# Sequence edits at the loop-and-strand face of a molybdopterin dinucleotide-binding domain

## The chemical problem

The target was a bacterial molybdopterin dinucleotide-binding domain-containing protein. The chosen site mixed small greasy patches with several lysines, scattered polar side chains and loops whose backbone was open to hydrogen bonding. A binder therefore had to bury hydrophobic groups, place acids near the lysines and satisfy the polar edges, all from one compact helical surface. All the structures and binding effects described here were computed by prediction models, and none was measured in a laboratory.

Target sequence: MTITGILNTARTLKQGATMHIAKDAPEYLEAISYVGISEDDLDKAGLVEGDNVKIVSPYGEAVVEVKKMDVQSASFFMPLSYIANRLVSAETHGTGVPGFKNTEVTITKA

Starting binder sequence: SESEEEERERIKEQFRIHMAVDKQDALELLKELPLTKEEKEELRKLVREEMKEALEEFEEVIGDDEDIEDYYNEILEEVEEAFDEALNQ

Modelled complex:
């Protein structure tokens, strides 16, 4: 089952808190390796929190875990990272700029 | 060709999402602090109040797209500083 929507990215507080440990540390990887999806969209897609999903955009693809989040239907969230950078325009890489540009993605169960 | 109003609403929604994520992160990080139950509850109230104030302040933003982005970043920095202070108690 497939859902489509707009990917929102931003640097998160938990990323900042874990960045001093090491970027290969399990805590940091957990802090960046997810996509936040509304409960309604999880139900439509037959997904539950913790499932692995494949996300595809015009720029690339990634596989991450699903988190339930308080977002609108057809809106998704990912922490800004090298994982999210596979999905967004190169113009936004490494800037720290919130994802003001629309990046349309499709999400399927992995 | 997105209208100015549509872009403004999209940026407001993005700010709301960003604050919701940071609030959740702050509350999770507070659980791990070596603080008393009472101290943790006071910090949770501070986090919730800061998020409410940030959302209200951002909703009052008016102007062109550059002003909105500047206010977004300015308010975000204030929130991040407040959370850093709360988490380093």
């Amino acid at each position: 089952m497939t859902i489509t929507g707009i990917l929102n990215t931003a640097r998160t507080l938990k990323q900042g808190a874990t960045m001093h440990i090491a970027k290969d540390a399990p805590e940091y990887l957990e802090a960046i390796s997810y996509v936040g999806i509304s409960e309604d969209d999880l139900d439509k897609a037959g997904l539950v929190e913790g499932d692995n999903v494949k996300i595809v955009s015009p720029y690339g693809e990634a596989v991450v875990e699903v988190k339930k989040m308080d977002v609108q239907s057809a809106s998704f969230f990912m922490p800004l990272s090298y994982i999210a950078n596979r999905l967004v325009s190169a113009e936004t890489h490494g800037t720290g700029v919130p994802g003001f540009k629309n990046t349309e993605v499709t999400i399927t169960k992995a | 060709s997105e209208s100015e109003e549509e872009e403004r609403e999209r940026i407001k929604e993005q700010f709301r999402i960003h604050m919701a994520v940071d609030k959740q992160d702050a509350l999770e990080l507070l659980k791990e602090l070596p603080l008393t139950k009472e101290e943790k509850e006071e910090l949770r109230k501070l986090v919730r109040e800061e998020m409410k104030e940030a959302l209200e302040e951002f909703e009052e933003v008016i102007g062109d797209d550059e002003d909105i982005e500047d206010y977004y970043n300015e308010i975000l920095e204030e929130v991040e500083e407040a959370f850093d202070e709360a988490l380093n108690q």

The binder's first helix supplied most of the modelled interface. Its Ile17 lay on the target's Val71 and Phe77, while its Arg10 sat on Phe100 and Asn102 and hydrogen-bonded to the backbone of Phe100. Farther along, the binder's Asp22 and Asp25 bonded to backbone around the target's Leu13 and Lys14, and Glu28 formed a salt bridge with Lys14. The binder's Phe83, on its third helix, also covered Leu13.

Each trial below was compared with the parent sequence, meaning the best design up to that point. Edits entered the parent sequence only when the trial was predicted to improve on it.

## Trial 1: R10M + Q14E + D22L

Together, R10M, Q14E and D22L were predicted to be harmful, so the parent sequence was kept. In the parent, the binder's Arg10 bonded to the backbone of the target's Phe100 and to Asn102; Met10 kept only slight contact with Asn102. Glu14 retained the bond to Gly99's backbone but lost Gln14's contact with Pro98. Leu22 touched Thr12 and Leu13 but gave up Asp22's hydrogen bond to Leu13's backbone. A likely factor was the replacement of polar groups by side chains unable to form those bonds, though the three effects could not be separated.

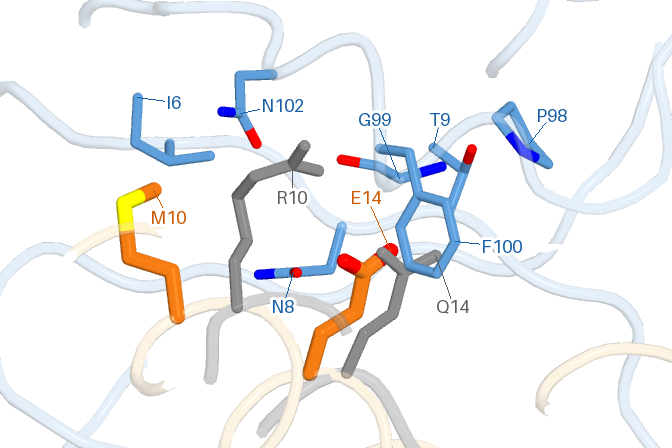
R10M and Q14E near the target's Pro98, Gly99, Phe100 and Asn102, with the old side chains gray, the new ones orange and the target residues blue. Here and below, any dashes link polar atoms that lie close in one sampled model; the description keeps to bonds found in a majority of the models.

## Trial 2: E13Q + I17M + D25Q

The combination of E13Q, I17M and D25Q was predicted to be harmful and was not carried forward. In the parent sequence, the binder's Glu13 lay against the target's Gln72, Ile17 covered Val71 and Phe77, and Asp25 hydrogen-bonded to Thr12 and to the backbone of Leu13 and Lys14. The model did not place the edited binder reliably, so its new contacts could not be read. Losing Asp25's negative charge beside Lys14 may have contributed, but no single edit could be blamed.

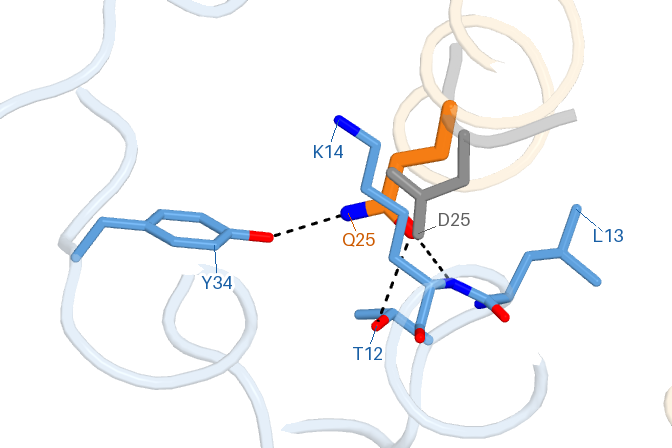
D25Q beside the target's Thr12, Leu13, Lys14 and Tyr34.

## Trial 3: E13K + R16Q + F83Y

E13K, R16Q and F83Y, taken together, were predicted to be helpful, and all three joined the parent sequence. The binder's Arg16 had held the target's Asp70 through a salt bridge and a backbone hydrogen bond; Gln16 bonded to Gln72 instead. Lys13 made only light contact with Gln72, and Tyr83 stayed on Leu13 as Phe83 had. Elsewhere, the binder's Gln24 gained contact with Met69 and Leu29 with Lys14, while Asp22 lost its packing on Leu13. Because a salt bridge disappeared, the listed contacts did not readily explain the gain, and credit remained shared.

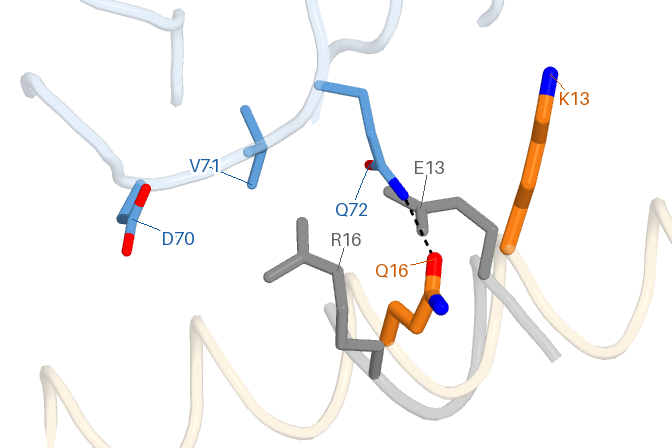
E13K and R16Q near the target's Asp70, Val71 and Gln72.

## Trial 4: K23Y + A26D + E80Q

The set K23Y, A26D and E80Q was predicted to be strongly harmful, leaving the parent sequence unchanged. These positions had contributed little: the binder's Lys23 came only lightly against the target's Asp70, Ala26 grazed Leu13, and Glu80 had no lasting contact. With the edits in place, the model no longer gave a trustworthy binding arrangement. The contacts therefore left the size of the loss unexplained, and no edit could be singled out.

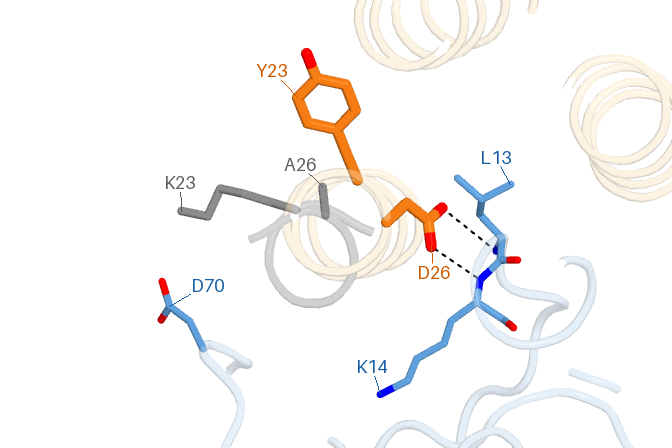
K23Y and A26D near the target's Leu13, Lys14 and Asp70.

## Trial 5: E69A + N73D + Y83K

Changing the third helix by E69A, N73D and Y83K was predicted to be strongly harmful, and the parent sequence stood. The binder's Glu69 had lain against the target's Phe100; Ala69 made only faint contact with Val97. Asn73 had been near Pro98, a light contact that Asp73 did not keep. Lys83 still reached Leu13, as Tyr83 had. One plausible factor was that a charged lysine suits a greasy leucine less well than an aromatic ring does, although the edits were not tested apart.

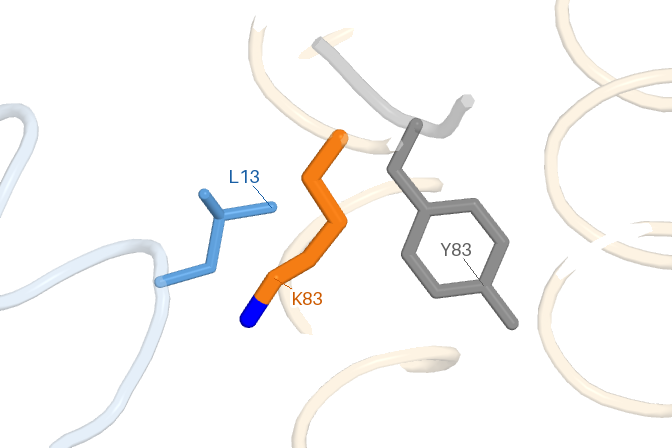
Y83K beside the target's Leu13.

## Trial 6: R10G + I17K + E28D

R10G, I17K and E28D were jointly predicted to be strongly harmful, so none was adopted. In the parent sequence, the binder's Arg10 covered the target's Phe100 and bonded to its backbone, Ile17 packed against Asn8, Val71 and Phe77, and Glu28 formed salt bridges with Lys14 and Lys67. The edited binder could not be placed with confidence. A charged lysine facing Val71 and Phe77 was probably a poor match for that hydrophobic patch, but the other two changes may also have mattered.

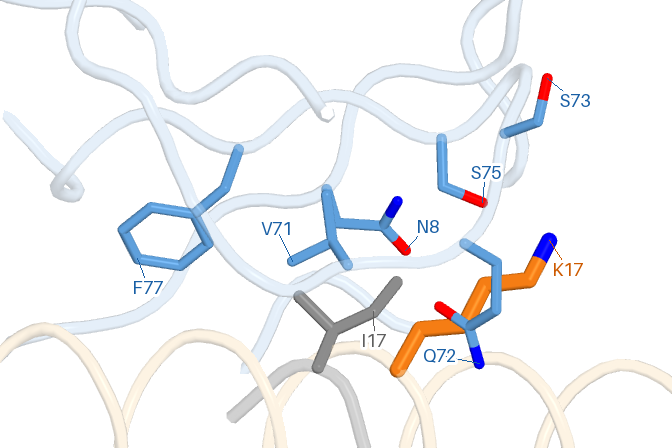
I17K near the target's Asn8, Val71 and Phe77, with the variant laid onto the earlier design's pose.

## Trial 7: V47A

On its own, V47A was predicted to be helpful, and Ala47 entered the parent sequence. Val47, on the binder's second helix, had no steady partner on the target, whereas Ala47 rested against Leu13. The binder's Leu43 also gained contact with the target's Ile21. There were losses as well: Gln16's hydrogen bond to Gln72, Val21's contact with Thr12 and Glu69's contact with Phe100. The smaller side chain may have allowed a better fit around Leu13.

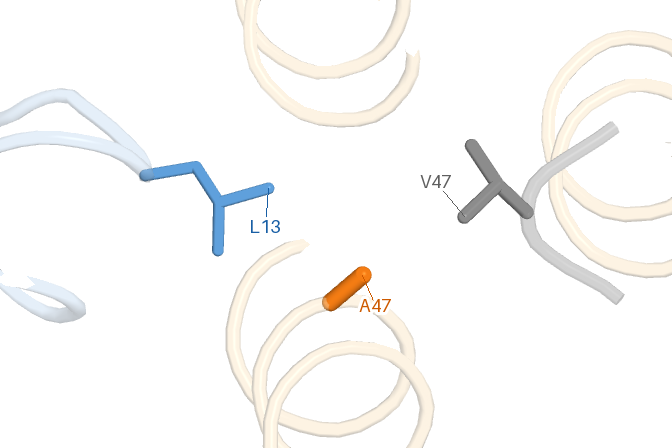
V47A beside the target's Leu13, with the old binder laid onto the new pose.

## Trial 8: Q14N + A20V + V21A

The trio Q14N, A20V and V21A was predicted to be helpful, and all three were carried forward. The binder's Gln14 had only brushed the target's Asn8, Pro98 and Gly99. Asn14 hydrogen-bonded to Asn8 and to Gly99's backbone, and packed on Phe100. Val20 settled against Asp70, while Ala21 kept contact with Phe77 but not Met69. The binder's Arg10 gained Lys101 as a neighbor, and Leu43 lost Ile21. The new polar bonds of Asn14 offered a reasonable explanation, but the trial did not isolate them.

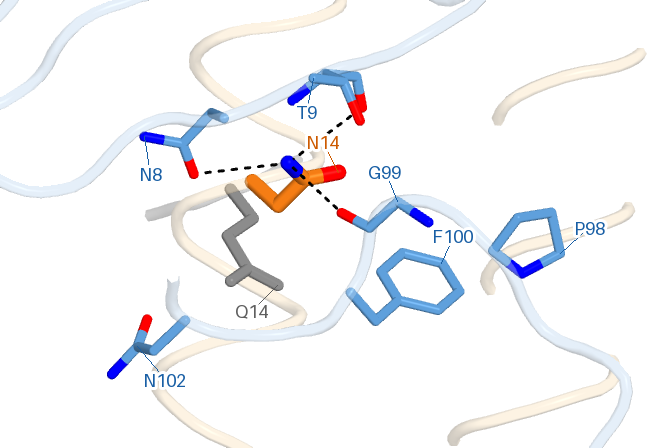
Q14N near the target's Asn8, Gly99, Phe100 and Asn102.

## Trial 9: F15A + I17T + V61M

F15A, I17T and V61M in combination were predicted to be strongly harmful, and the parent sequence was retained. Thr17 still touched the target's Val71 and Phe77 but lost Ile17's contact with Asn8. Met61 stayed on Val97 just as Val61 had, and position 15 had no steady target contact before or after. The binder's Arg10 also lost its packing on Lys101. Threonine's smaller, more polar side chain probably filled the greasy patch less well, though F15A could have acted in ways the contacts do not show.

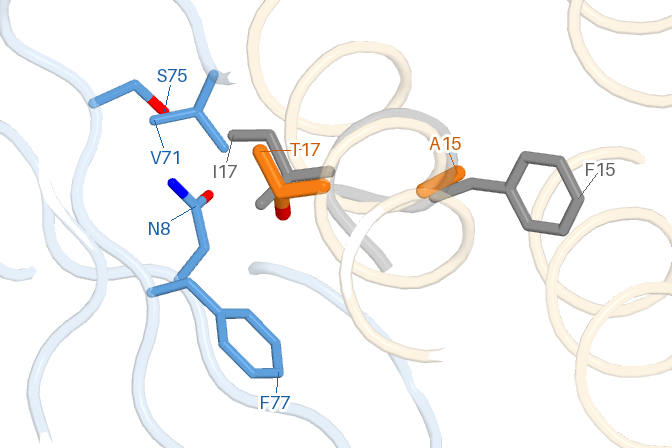
F15A and I17T near the target's Asn8, Val71, Ser75 and Phe77.

## Trial 10: E50Y

E50Y, made alone, was predicted to be harmful, so Glu50 stayed in the parent sequence. Glu50 had packed on the target's Leu13. Tyr50 touched Arg11, Thr12 and Leu13, and other binder residues gained neighbors too: Asn14 met Asn8, Leu43 met Ile21, and Leu46 met Ala17. The contacts did not account for the decline. They showed instead that a broader modelled interface need not be a better one.

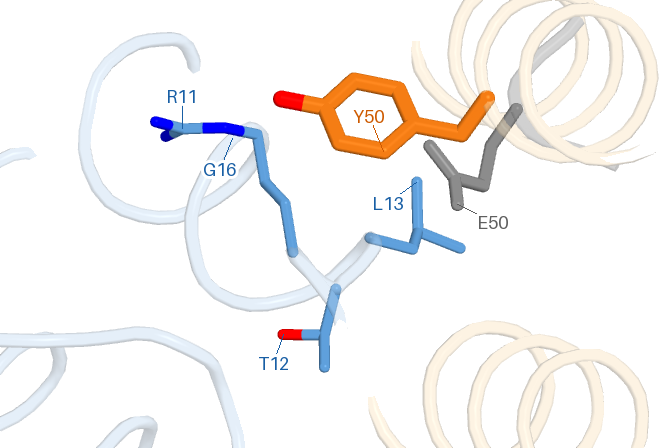
E50Y near the target's Arg11, Thr12, Leu13 and Gly16.

## Trial 11: H18I

The single edit H18I was predicted to be strongly harmful, and His18 was kept. In the parent sequence, the binder's His18 packed on the target's Ala10 and hydrogen-bonded to the backbone of Arg11. Ile18 kept the first contact but not the second. Hydrogen bonds from the binder's Asp22 to Leu13's backbone and from Asp25 to Thr12 also vanished, despite new packing by Lys13, Asn14 and Leu46. The likeliest reason was that isoleucine's side chain cannot hydrogen-bond.

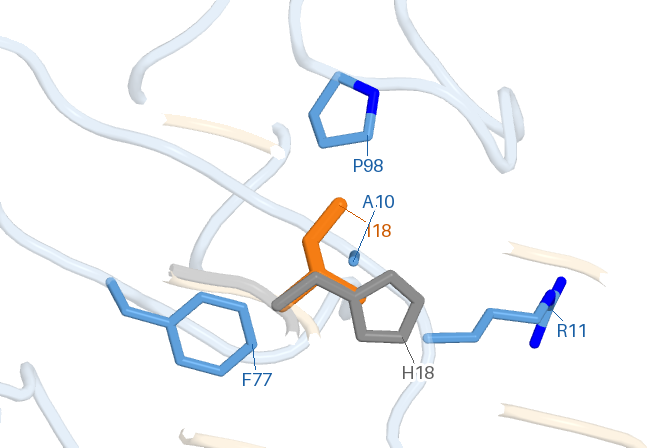
H18I near the target's Ala10, Arg11, Phe77 and Pro98.

## Trial 12: K13Y + Q24R + L46F

K13Y, Q24R and L46F were together predicted to be strongly harmful, and the parent sequence remained in place. The binder's Lys13 had bonded to the target's Gln72 and Ser75; Tyr13 kept a bond to Gln72's backbone and packed on both residues. Phe46 spread over Leu13, Gly16, Ala17 and His20, where Leu46 had barely reached Leu13. Gln24 had bonded to Lys68's backbone, but Arg24 paired with the target's Glu49 and crowded Lys67. That meeting of like charges may have been costly, although the edits were not separated.

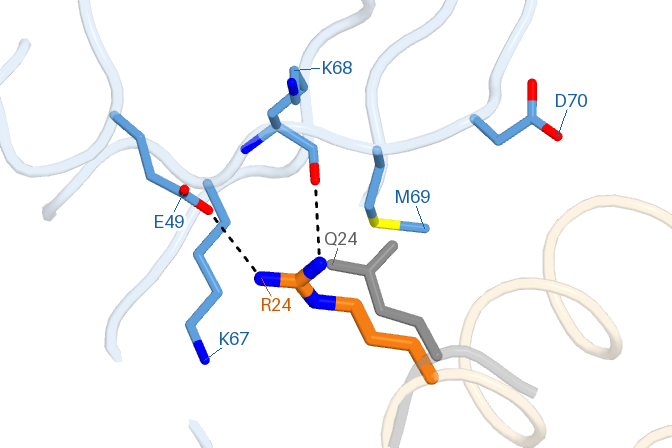
Q24R near the target's Glu49, Lys67 and Lys68.

## Trial 13: R10Q + H18I + L29M

R10Q, H18I and L29M were predicted to be strongly harmful as a set, and none was adopted. Gln10 only skimmed the target's Ile6, Asn8 and Asn102, losing Arg10's bond to Phe100's backbone. Met29 kept Leu29's contacts with Leu13 and Lys14 and added Ala17. Ile18 again held Ala10 without bonding to Arg11's backbone. Since H18I alone had already been predicted to be strongly harmful, that missing bond probably contributed here too.

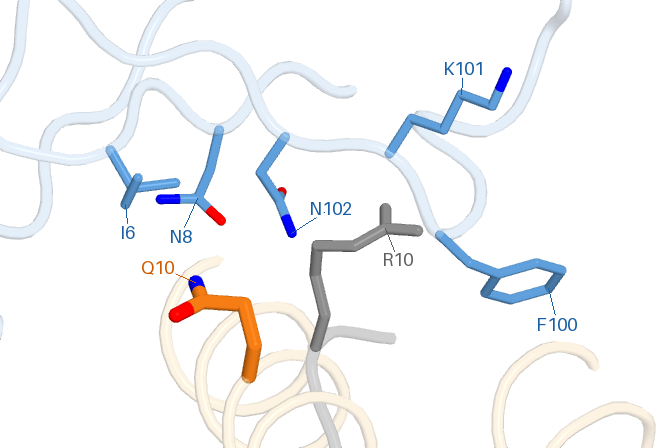
R10Q near the target's Ile6, Asn8, Phe100, Lys101 and Asn102, from the trial that also carried H18I and L29M.

## Trial 14: R10Q

Tested alone, R10Q was predicted to be harmless, with no clear gain or loss, and the parent sequence kept Arg10. The binder's Arg10 had bonded to the backbone of the target's Phe100 and packed on Lys101 and Asn102. Gln10 gave up those contacts and hydrogen-bonded to Asn8. One polar interaction may have compensated for another.

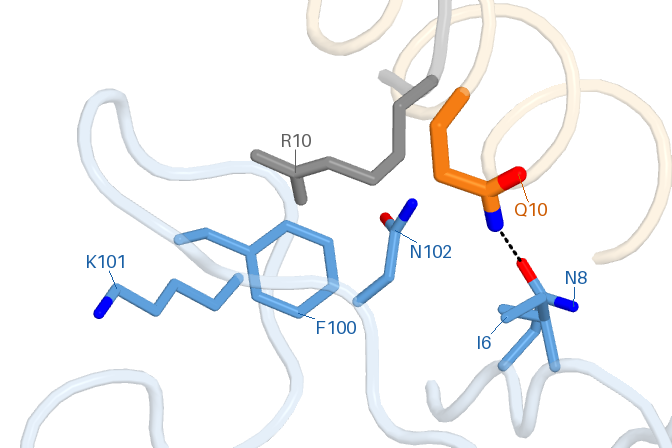
R10Q as a single edit, near the target's Ile6, Asn8, Phe100, Lys101 and Asn102.

## Trial 15: E2K + A47K + E53K

The three lysine edits E2K, A47K and E53K were predicted to be strongly harmful, so the parent sequence did not change. The binder's Glu2 had lightly touched the target's Asn102, a contact Lys2 lost; position 53 had no steady contact in either form. Lys47 packed on Leu13 more firmly than Ala47 had, but the binder's Leu29 lost its own contact there. A long, charged side chain was probably a poor companion for Leu13, though the other lysines could not be excluded.

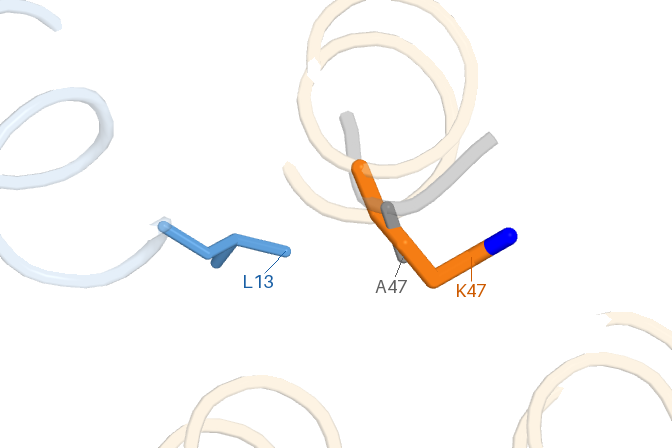
A47K beside the target's Leu13.

## Trial 16: A47M

By itself, A47M was predicted to be harmful, and Ala47 was retained. Met47 packed on the target's Leu13, which Ala47 had only lightly touched. In exchange, the binder's Arg10 lost Lys101, Ile17 lost Asn8 and Glu50 lost Leu13. The larger side chain may have disturbed the fit around it, gaining one contact at the expense of others.

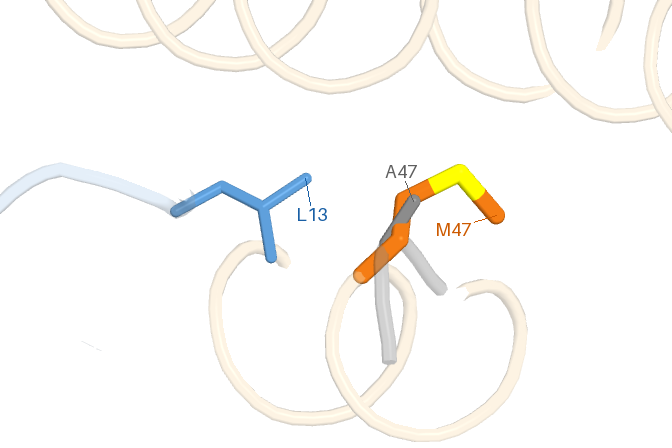
A47M beside the target's Leu13.

## The resulting design

The best design overall was the parent sequence as it stood after Trial 8. It carried E13K, Q14N, R16Q, A20V, V21A, V47A and F83Y, and was predicted to bind far better than the starting binder. Its modelled interface was confident, but whether it truly binds remains unknown.

Final binder sequence: SESEEEERERIKKNFQIHMVADKQDALELLKELPLTKEEKEELRKLAREEMKEALEEFEEVIGDDEDIEDYYNEILEEVEEAYDEALNQ

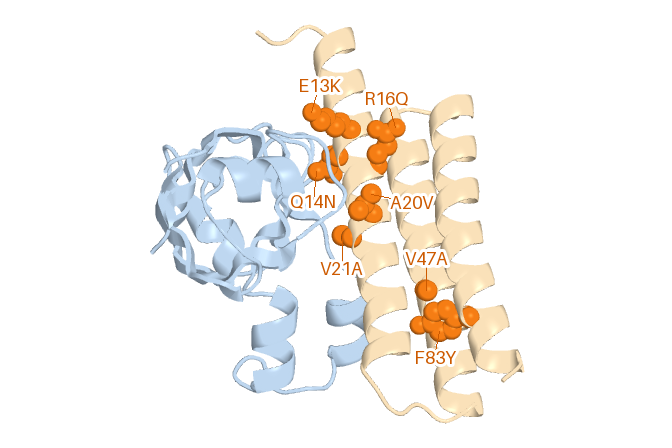
The whole final complex, with the target pale blue, the binder pale orange and the side chains that differ from the start shown as orange spheres.

## What this target wants from a binder

The predictions favor a first helix that alternates greasy and polar contacts. At binder position 17, facing the target's Val71 and Phe77, they favor isoleucine: methionine, lysine and threonine each appeared only in harmful combinations. Position 18 gives the clearest lesson. It needs a side chain that can both rest on Ala10 and hydrogen-bond to Arg11's backbone, as histidine does, and isoleucine alone was strongly harmful.

Around the target's Leu13 and Lys14, the modelled interface relies on acids at positions 22, 25 and 28. Keeping them is sensible, although their replacements were tested only in groups. Position 14 appears to suit asparagine, which can reach Asn8 and Gly99's backbone, but its benefit came with two other edits. Position 10 is more tolerant, since arginine and glutamine were predicted to be about equal.

On the second helix, position 47 favors a small side chain: alanine improved on valine, and methionine was worse. Position 50 favors glutamate over tyrosine. On the third helix, an aromatic residue at position 83 is the safer choice over Leu13, with the evidence again shared among edits.

The predictions advise against placing lysine on the hydrophobic patches and, more tentatively, against adding positive charge near Lys67. They also warn against judging an edit by how much surface it touches, because several bulky replacements gained neighbors and still lost predicted binding.